# Mutational analysis of a nanobody designed against 6-carboxy-5,6,7,8-tetrahydropterin synthase

A loop aspartate, contacted by three residues of the starting nanobody, was the most distinctive residue of the site on the target, bacterial 6-carboxy-5,6,7,8-tetrahydropterin synthase. It lay next to a leucine and near a helix bearing both acidic and small nonpolar side chains. All structures and binding outcomes described here were computed by a model, and none was measured.

Target sequence: MKLAKTYNFDAAHKLPDHESVHGHSYEVEIMLESHESGDYVVPMDEMDEVVKAAIAQVNNIYLNSIMKMPTMENIARWFWRELEDLPLVQITILRPSLKMRCIYDGKEKAPQ

Starting nanobody (VHH) sequence: EVQLVESGGGLVQAGGSLRLSCVASGIDVSKRGLAWYRQPPGNERDWVATIIGDITAYADSVKGRFTVSRDNAKNTLYLQMNSLEPEDTATYYCWDYRSRIWGQGTLVTVSS

Structure prediction before any mutation:
Amino acid sequence: MKLAKTYNFDAAHKLPDHESVHGHSYEVEIMLESHESGDYVVPMDEMDEVVKAAIAQVNNIYLNSIMKMPTMENIARWFWRELEDLPLVQITILRPSLKMRCIYDGKEKAPQ
Amino acid sequence: EVQLVESGGGLVQAGGSLRLSCVASGIDVSKRGLAWYRQPPGNERDWVATIIGDITAYADSVKGRFTVSRDNAKNTLYLQMNSLEPEDTATYYCWDYRSRIWGQGTLVTVSS
């Protein structure tokens, strides 16, 4: 059984192709999975409080202060590392203004 | 094999304090997402608190009164419970998100 929920945050960043800091609204979808029989994958109040605590570290901040290159891909990786002990199977970062999604499942190949 | 052993429960008067311990073996507490749950008599298990990395999160009913922490040298998870109320009477369990292992529980009784 999979359970997914989308959360919002706002943050600023500076990327090398820009001369100034830019602010954006983001969505993050957290997808959890359980193979166990039970009423919940994770109870909603528990999921919300844990995920909101992670979001509080990025909401209304300058992302370059916590990651070197705050692309959607690296924001997804950051959320994965913060939440990986939940039964996490997927992170999706969305920028609504771009209609662009970065979908990350924690699987990356080593460089060849 | 993962084992979690709770202790520190007992009878306490309302307004009192207790500290619960969860001693872990087979895992490194410093590297795991862990939680406290409680089961009031005749009721379902309810989430109490979570610690994952640097994140702590609490159920609304215990915010400001309970504190989750860990001692990496002792491989132990703690729950400091202050300003206890009769509604806090329950068997308290620790939980490892990754192994999905429960401890056997420790009973806390809060008398009015």
């Amino acid at each position: 059984m999979k359970l997914a929920k989308t959360y919002n945050f706002d943050a600023a960043h500076k990327l090398p192709d820009h001369e100034s800091v830019h602010g954006h609204s983001y969505e993050v979808e957290i997808m959890l999975e359980s193979h166990e029989s039970g009423d919940y994958v994770v109870p909603m109040d528990e999921m919300d409080e844990v995920v909101k605590a992670a979001i509080a570290q990025v909401n209304n901040i300058y992302l370059n202060s916590i990651m070197k290159m705050p692309t959607m891909e690296n924001i997804a990786r950051w959320f994965w590392r913060e939440l990986e002990d939940l039964p996490l199977v997927q992170i999706t970062i969305l920028r609504p203004s771009l209609k662009m999604r970065c979908i990350y499942d924690g699987k990356e190949k080593a460089p060849q | 094999e993962v084992q979690l052993v709770e202790s520190g429960g007992g009878l306490v008067q309302a307004g009192g304090s207790l500290r619960l311990s969860c001693v872990a073996s087979g895992i490194d507490v410093s590297k795991r997402g862990l939680a406290w749950y409680r089961q009031p008599p005749g009721n379902e298990r309810d989430w109490v608190a979570t610690i994952i990395g640097d994140i702590t999160a609490y159920a609304d009913s215990v915010k400001g009164r309970f504190t989750v922490s860990r001692d990496n040298a002792k491989n132990t998870l703690y729950l400091q419970m202050n300003s206890l109320e009769p509604e806090d009477t329950a068997t308290y369990y620790c939980w490892d998100y990754r192994s999905r292992i429960w401890g056997q529980g420790t009973l806390v009784t809060v008398s009015s």

Residues were numbered sequentially along each chain, not by an antibody scheme.

At the start, the aspartate, target Asp85, formed a hydrogen bond with the backbone of binder Gly33 in CDR1 and a salt bridge with binder Arg98 in CDR3. Binder Tyr97 lay against it and hydrogen-bonded to target Glu46. In CDR2, Thr50, Ile52, Ile55 and Ala57 covered a nonpolar patch made of target Val50, Ala53, Ala54 and Leu86. Framework residues Tyr37, Trp47 and Lys63 met the acidic stretch of the target helix.

Each mutant carried one mutation and was compared with the working design, the best design up to that point.

## Asparagine in place of Thr50

Asparagine in place of Thr50 in CDR2 was predicted to impair binding and was not kept. The threonine had rested against target Val50. The mutant could not be placed reliably on the target, so no new contacts were available to explain the result.

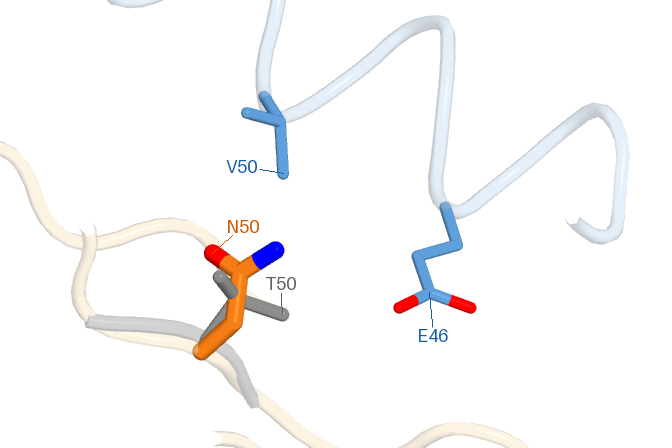
Asparagine (orange) in place of binder Thr50 (gray), laid onto the earlier design's pose, with target Glu46 and Val50 in blue. Dashes in these pictures mark polar contacts in a single prediction; some don't hold up in repeat predictions, and the text doesn't count them.

## Threonine in place of Asp54

With threonine in place of Asp54 in CDR2, the predicted effect was positive, and the mutant became the working design. The aspartate had made no stable contact, whereas the threonine grazed target Gln57 and Glu82. Removing a negative charge near an acidic surface may have mattered more than these faint contacts.

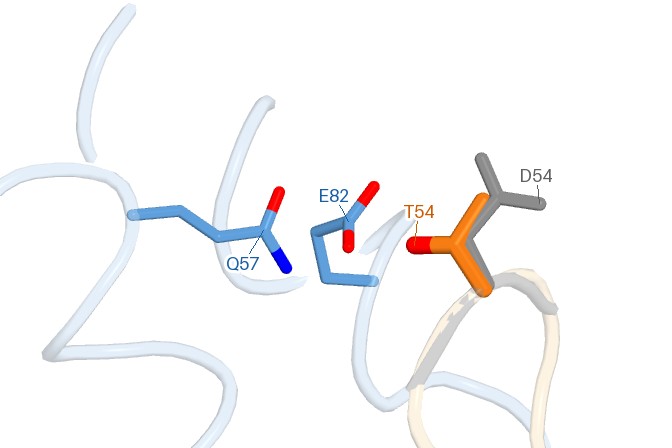
Threonine in place of binder Asp54, with target Gln57 and Glu82.

## Asparagine in place of Gly53

Asparagine in place of Gly53, also in CDR2, was expected to help and was carried forward. Where glycine had no lasting partner, asparagine hydrogen-bonded to the backbone of target Arg81 and Glu82. Binder Thr54 also gained a hydrogen bond to target Gln57, suggesting that the loop had become better anchored.

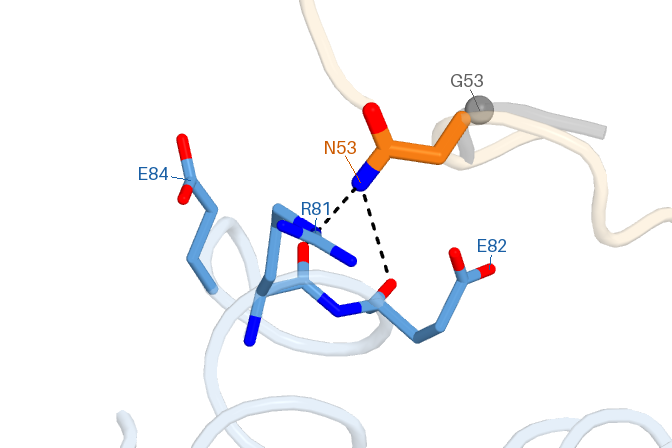
Asparagine in place of binder Gly53, with target Arg81, Glu82 and Glu84.

## Lysine in place of Arg98

Lysine in place of Arg98 in CDR3 left predicted binding about the same, and arginine stayed. Salt bridges to target Glu84 and Asp85 gave way to a marginal contact with Asp85. Binder Asn53 also exchanged its bonds to the target backbone for another hydrogen bond to Glu82. The salt bridges apparently contributed little on balance.

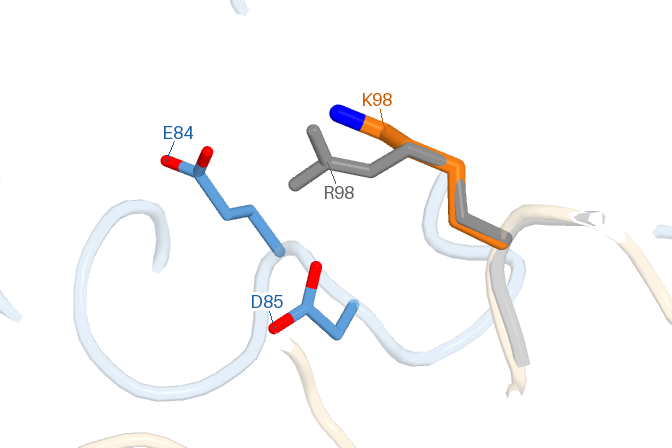
Lysine in place of binder Arg98, with target Glu84 and Asp85.

## Valine in place of Tyr58

The predicted effect of valine in place of Tyr58 in CDR2 was neutral, and the mutation was not adopted. Both side chains only brushed target Glu49, consistent with a peripheral position. Binder Asn53 lost its hydrogen bond to the backbone of target Glu82 at no evident cost.

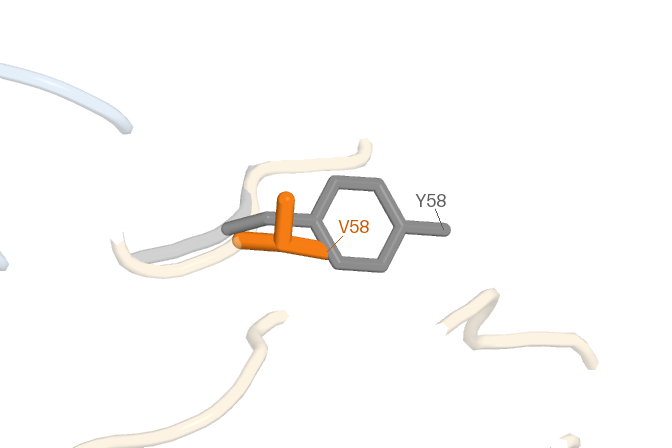
Valine in place of binder Tyr58, with no target residue close enough to be drawn.

## Alanine in place of Ile52

Alanine in place of Ile52 in CDR2 made the nanobody less likely to bind, by the model, and was discarded. Isoleucine had packed against target Asp85 and Leu86, while alanine scarcely reached Glu82. Binder Asn53 rearranged its contacts with target Glu82, and binder Arg98 lost its salt bridge to Glu84. A lone methyl group was probably too small for the space beside the target loop.

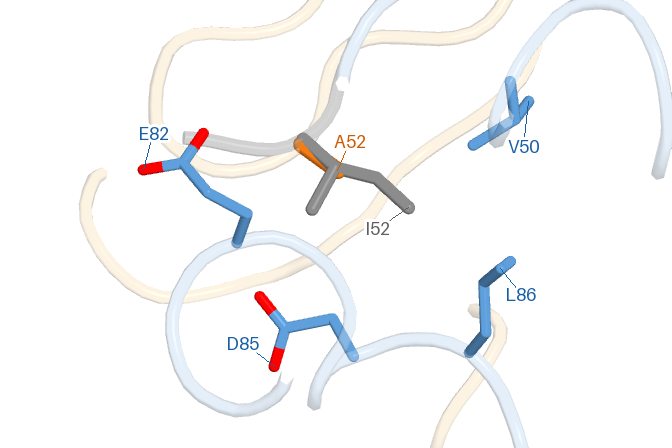
Alanine in place of binder Ile52, with target Val50, Glu82, Asp85 and Leu86.

## Phenylalanine in place of Thr54

Phenylalanine in place of Thr54 was expected to hurt, so threonine remained. In the working design, threonine hydrogen-bonded to target Gln57 and Glu82. The ring, which has no hydroxyl, found no steady contact, and binder Ile52 lost its packing against target Asp85. The position seemed to suit a small, neutral, polar residue.

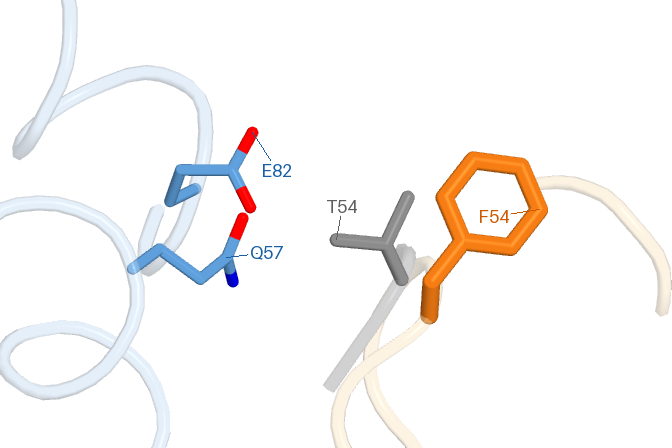
Phenylalanine in place of binder Thr54, with target Gln57 and Glu82.

## Methionine in place of Ile52

Methionine in place of Ile52 was predicted to improve binding and entered the working design. It preserved the contacts with target Asp85 and Leu86 and added Leu83, while binder Asn53 gained packing against target Glu82. The longer, unbranched side chain probably reached nonpolar surface that isoleucine could not.

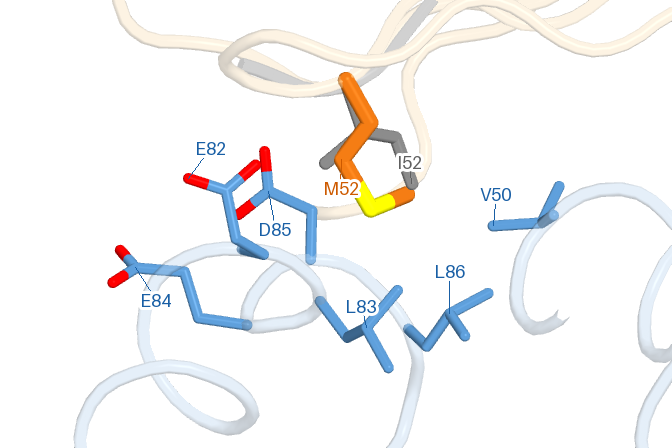
Methionine in place of binder Ile52, with target residues including Leu83, Asp85 and Leu86.

## Lysine in place of Arg98, with Met52 present

On the new working design, lysine in place of Arg98 made no appreciable difference to predicted binding and was not kept. Both salt bridges, to target Glu84 and Asp85, disappeared, and the lysine held no stable contact. Salt bridges often barely repay the cost of stripping water from their charges, which may have been the case here.

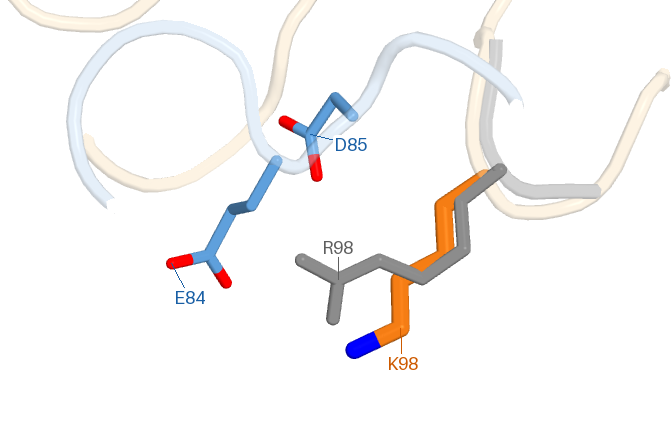
Lysine in place of binder Arg98, shown with target Glu84 and Asp85.

## Asparagine in place of Thr50, with Met52, Asn53 and Thr54 present

The predicted effect of asparagine in place of Thr50 was strongly negative, and threonine was retained. Packing against target Val50 dwindled to light contact with Val50 and Glu46. Binder Asn53 gained a hydrogen bond to target Glu82, and binder Arg98 lost its bridge to Glu84. A polar amide was presumably a poor substitute for threonine's methyl group against a valine.

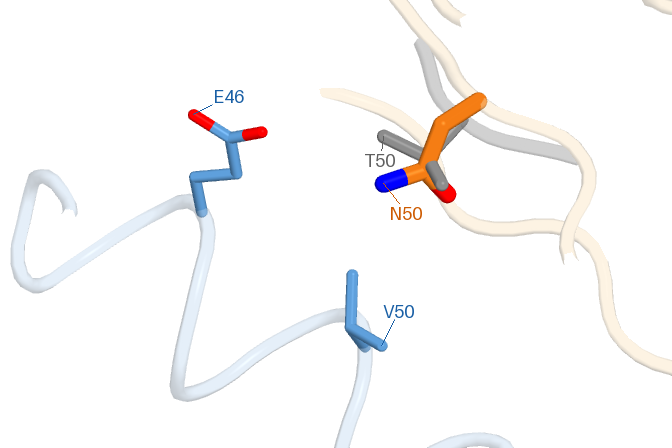
Asparagine in place of binder Thr50, with target Glu46 and Val50.

## Tyrosine in place of Asn53

The mutant with tyrosine in place of Asn53 was less likely to bind, by the model, and was set aside. Asparagine had hydrogen-bonded to the backbone of target Arg81 and lain against Glu82, whereas tyrosine only leaned on Arg81. The short amide probably offered a hydrogen-bonding geometry that the long ring could not reproduce.

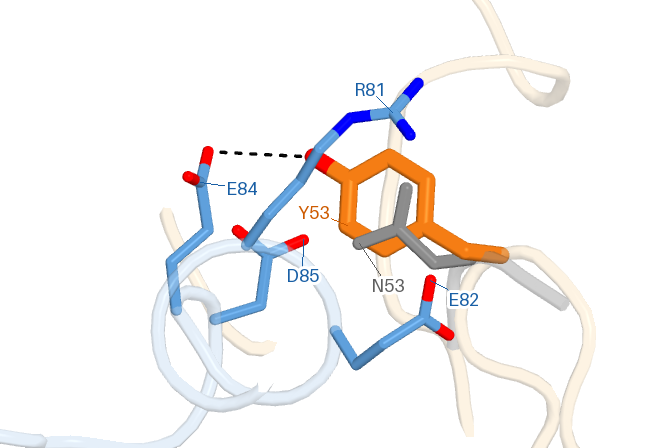
Tyrosine in place of binder Asn53, with target Arg81, Glu82, Glu84 and Asp85.

## Valine in place of Met52

Valine in place of Met52 was predicted to impair binding severely, and methionine stayed. Of target Leu83, Asp85 and Leu86, valine reached only the last. Binder Asn53 traded its bond to the target Arg81 backbone for one to Glu82, binder Tyr97 lost packing against Glu46, and binder Arg98 lost its bridge to Glu84. As with alanine, too short a side chain appeared to unsettle the wider interface.

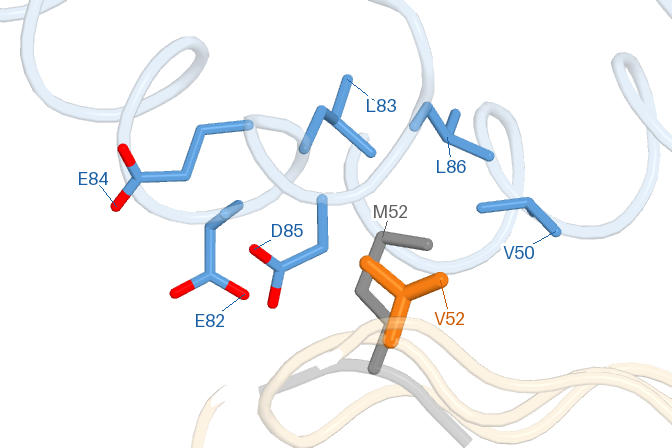
Valine in place of binder Met52, with target residues including Leu83, Asp85 and Leu86.

## Lysine in place of Tyr97

Lysine in place of Tyr97 in CDR3 was expected to hurt and was not adopted. Tyrosine had hydrogen-bonded to target Glu46 and packed against both Glu46 and Asp85. Lysine formed a salt bridge with Glu46 but packed only against Asp85. Binder Trp47 and Thr50 gained hydrogen bonds to target Glu46, and binder Arg100 a salt bridge to target Glu36. These polar gains apparently did not make up for the aromatic ring.

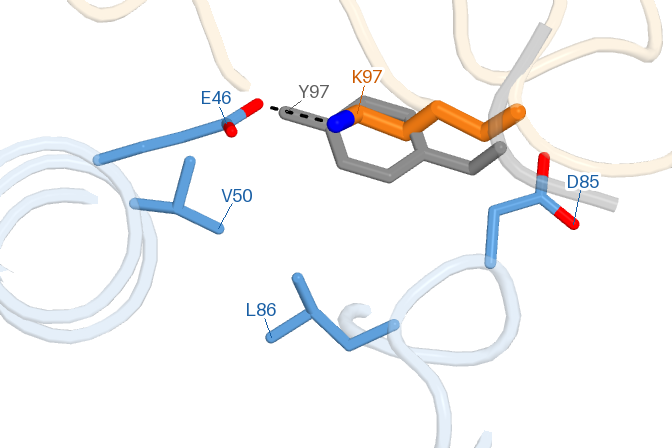
Lysine in place of binder Tyr97, with target Glu46, Val50, Asp85 and Leu86.

## Tyrosine in place of Thr50

With tyrosine in place of Thr50, the nanobody was far less likely to bind, by the model, and the mutation was dropped. Tyrosine still met target Val50, but its bulk seemed to displace its neighbours. Binder Met52 left target Leu83 and Leu86 for Glu84, and binder Trp47 lost target Asp45. Binder Arg98 gained packing against target Asp85, but binder Asp96 brought a like charge close to that same residue.

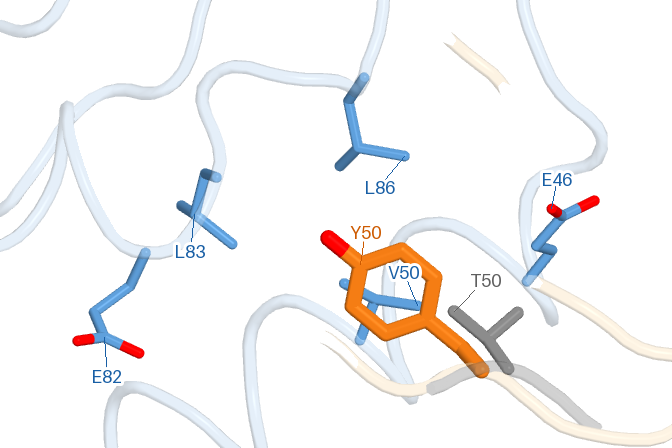
Tyrosine in place of binder Thr50, with target Glu46, Val50, Glu82, Leu83 and Leu86.

## Leucine in place of Ile55

Leucine in place of Ile55 in CDR2 was expected neither to help nor to hurt, and isoleucine remained. Both covered target Ala53 and Ala54, with leucine contacting Glu82 instead of Val50. The two nonpolar isomers seemed to serve this part of the helix about equally.

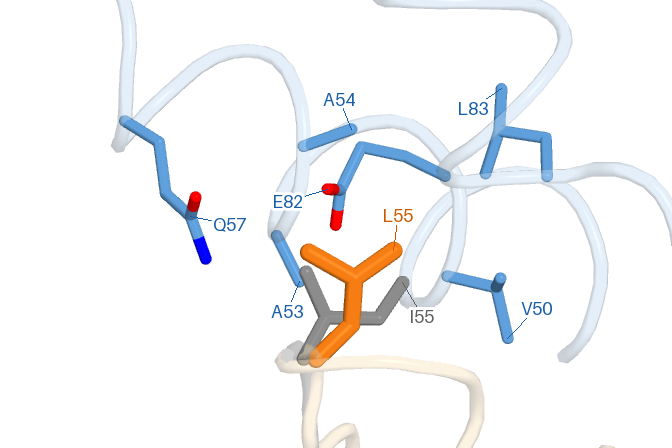
Leucine in place of binder Ile55, with target residues including Val50, Ala53, Ala54 and Glu82.

## Arginine in place of Tyr97

For arginine in place of Tyr97, the predicted effect was negative, so tyrosine was kept. A salt bridge to target Glu46 and packing against Leu86 replaced tyrosine's contacts with Glu46 and Asp85. Binder Trp47 and Thr50 again hydrogen-bonded to target Glu46, and binder Arg100 settled against target Glu36. Together with the lysine mutant, this suggested that the ring's fit outweighed charge complementarity.

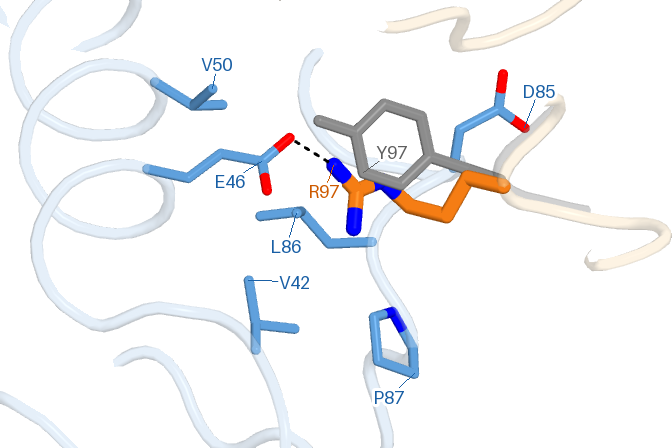
Arginine in place of binder Tyr97, with target residues including Glu46, Asp85 and Leu86.

## Valine in place of Thr50

Valine in place of Thr50 was predicted to impair binding and was discarded. Like threonine, it packed against target Val50, but binder Ile55 and Ala57 both lost contact with that residue. Because valine nearly matches threonine in shape, the hydroxyl may have helped to position CDR2, although the contacts did not show how.

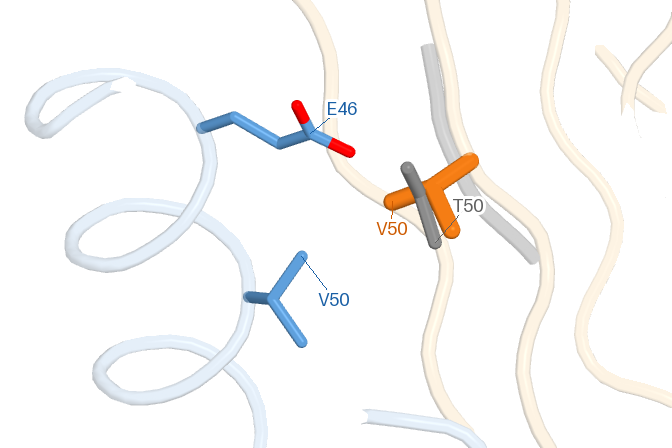
Valine in place of binder Thr50, with target Glu46 and Val50.

## Valine in place of Lys31

Predicted binding was essentially unchanged by valine in place of Lys31 in CDR1, and lysine stayed. Each made only glancing contact with target Asp85, so the positive charge probably added little.

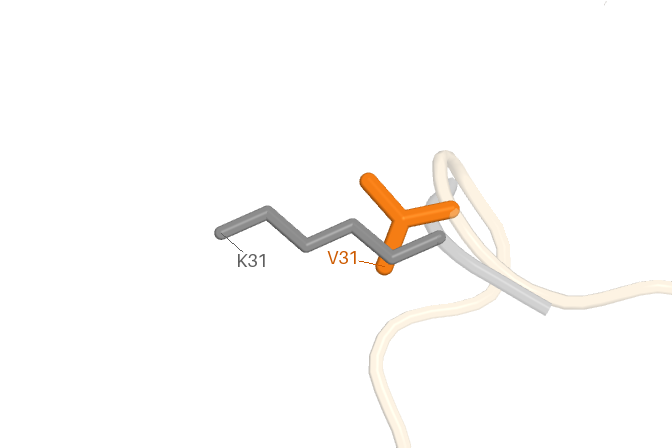
Valine in place of binder Lys31, with no target residue near enough to be drawn.

## The final design

The best design combined methionine in place of Ile52, asparagine in place of Gly53 and threonine in place of Asp54. By the model, it was far more likely to bind than the starting nanobody, and its interface was predicted with moderate confidence.

Final sequence: EVQLVESGGGLVQAGGSLRLSCVASGIDVSKRGLAWYRQPPGNERDWVATIMNTITAYADSVKGRFTVSRDNAKNTLYLQMNSLEPEDTATYYCWDYRSRIWGQGTLVTVSS

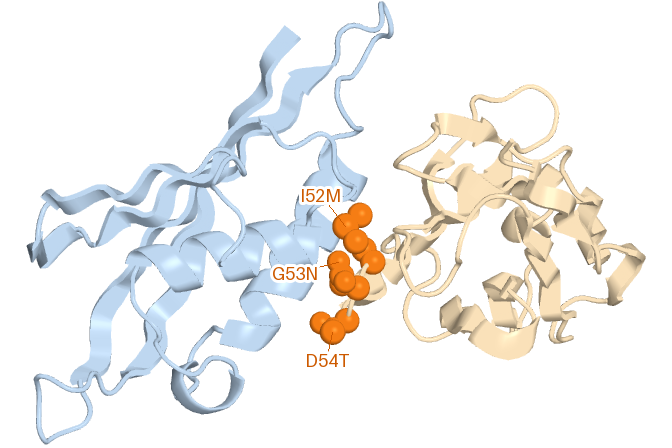
The final complex, with the target in pale blue, the binder in pale orange and the side chains that differ from the start as orange spheres.

## What the predictions favored against this target

The predictions favored a CDR2 fitted closely to the target's nonpolar patch, with neutral hydrogen-bonding residues at its edge. Binder position 52 did best with a long, flexible hydrophobic side chain, methionine, reaching target Leu83 and Leu86. Position 50 preferred threonine against target Val50 over all three alternatives. Asparagine at position 53 engaged the target Arg81 backbone, threonine at 54 bonded to target Gln57 and Glu82, and position 55 accepted isoleucine or leucine. In CDR3, tyrosine was favored at position 97, against target Glu46 and Asp85. Binder Gly33, Tyr37, Trp47, Ala57 and Lys63 also made contacts, but were never varied.

The predictions argued against shortening position 52, placing aromatic rings at 50, 53 or 54, and leaving aspartate at 54. Although the site was acidic, charge pairing was a poor guide: basic residues at position 97 were expected to hurt despite new salt bridges, and losing those of binder Arg98 had little predicted effect.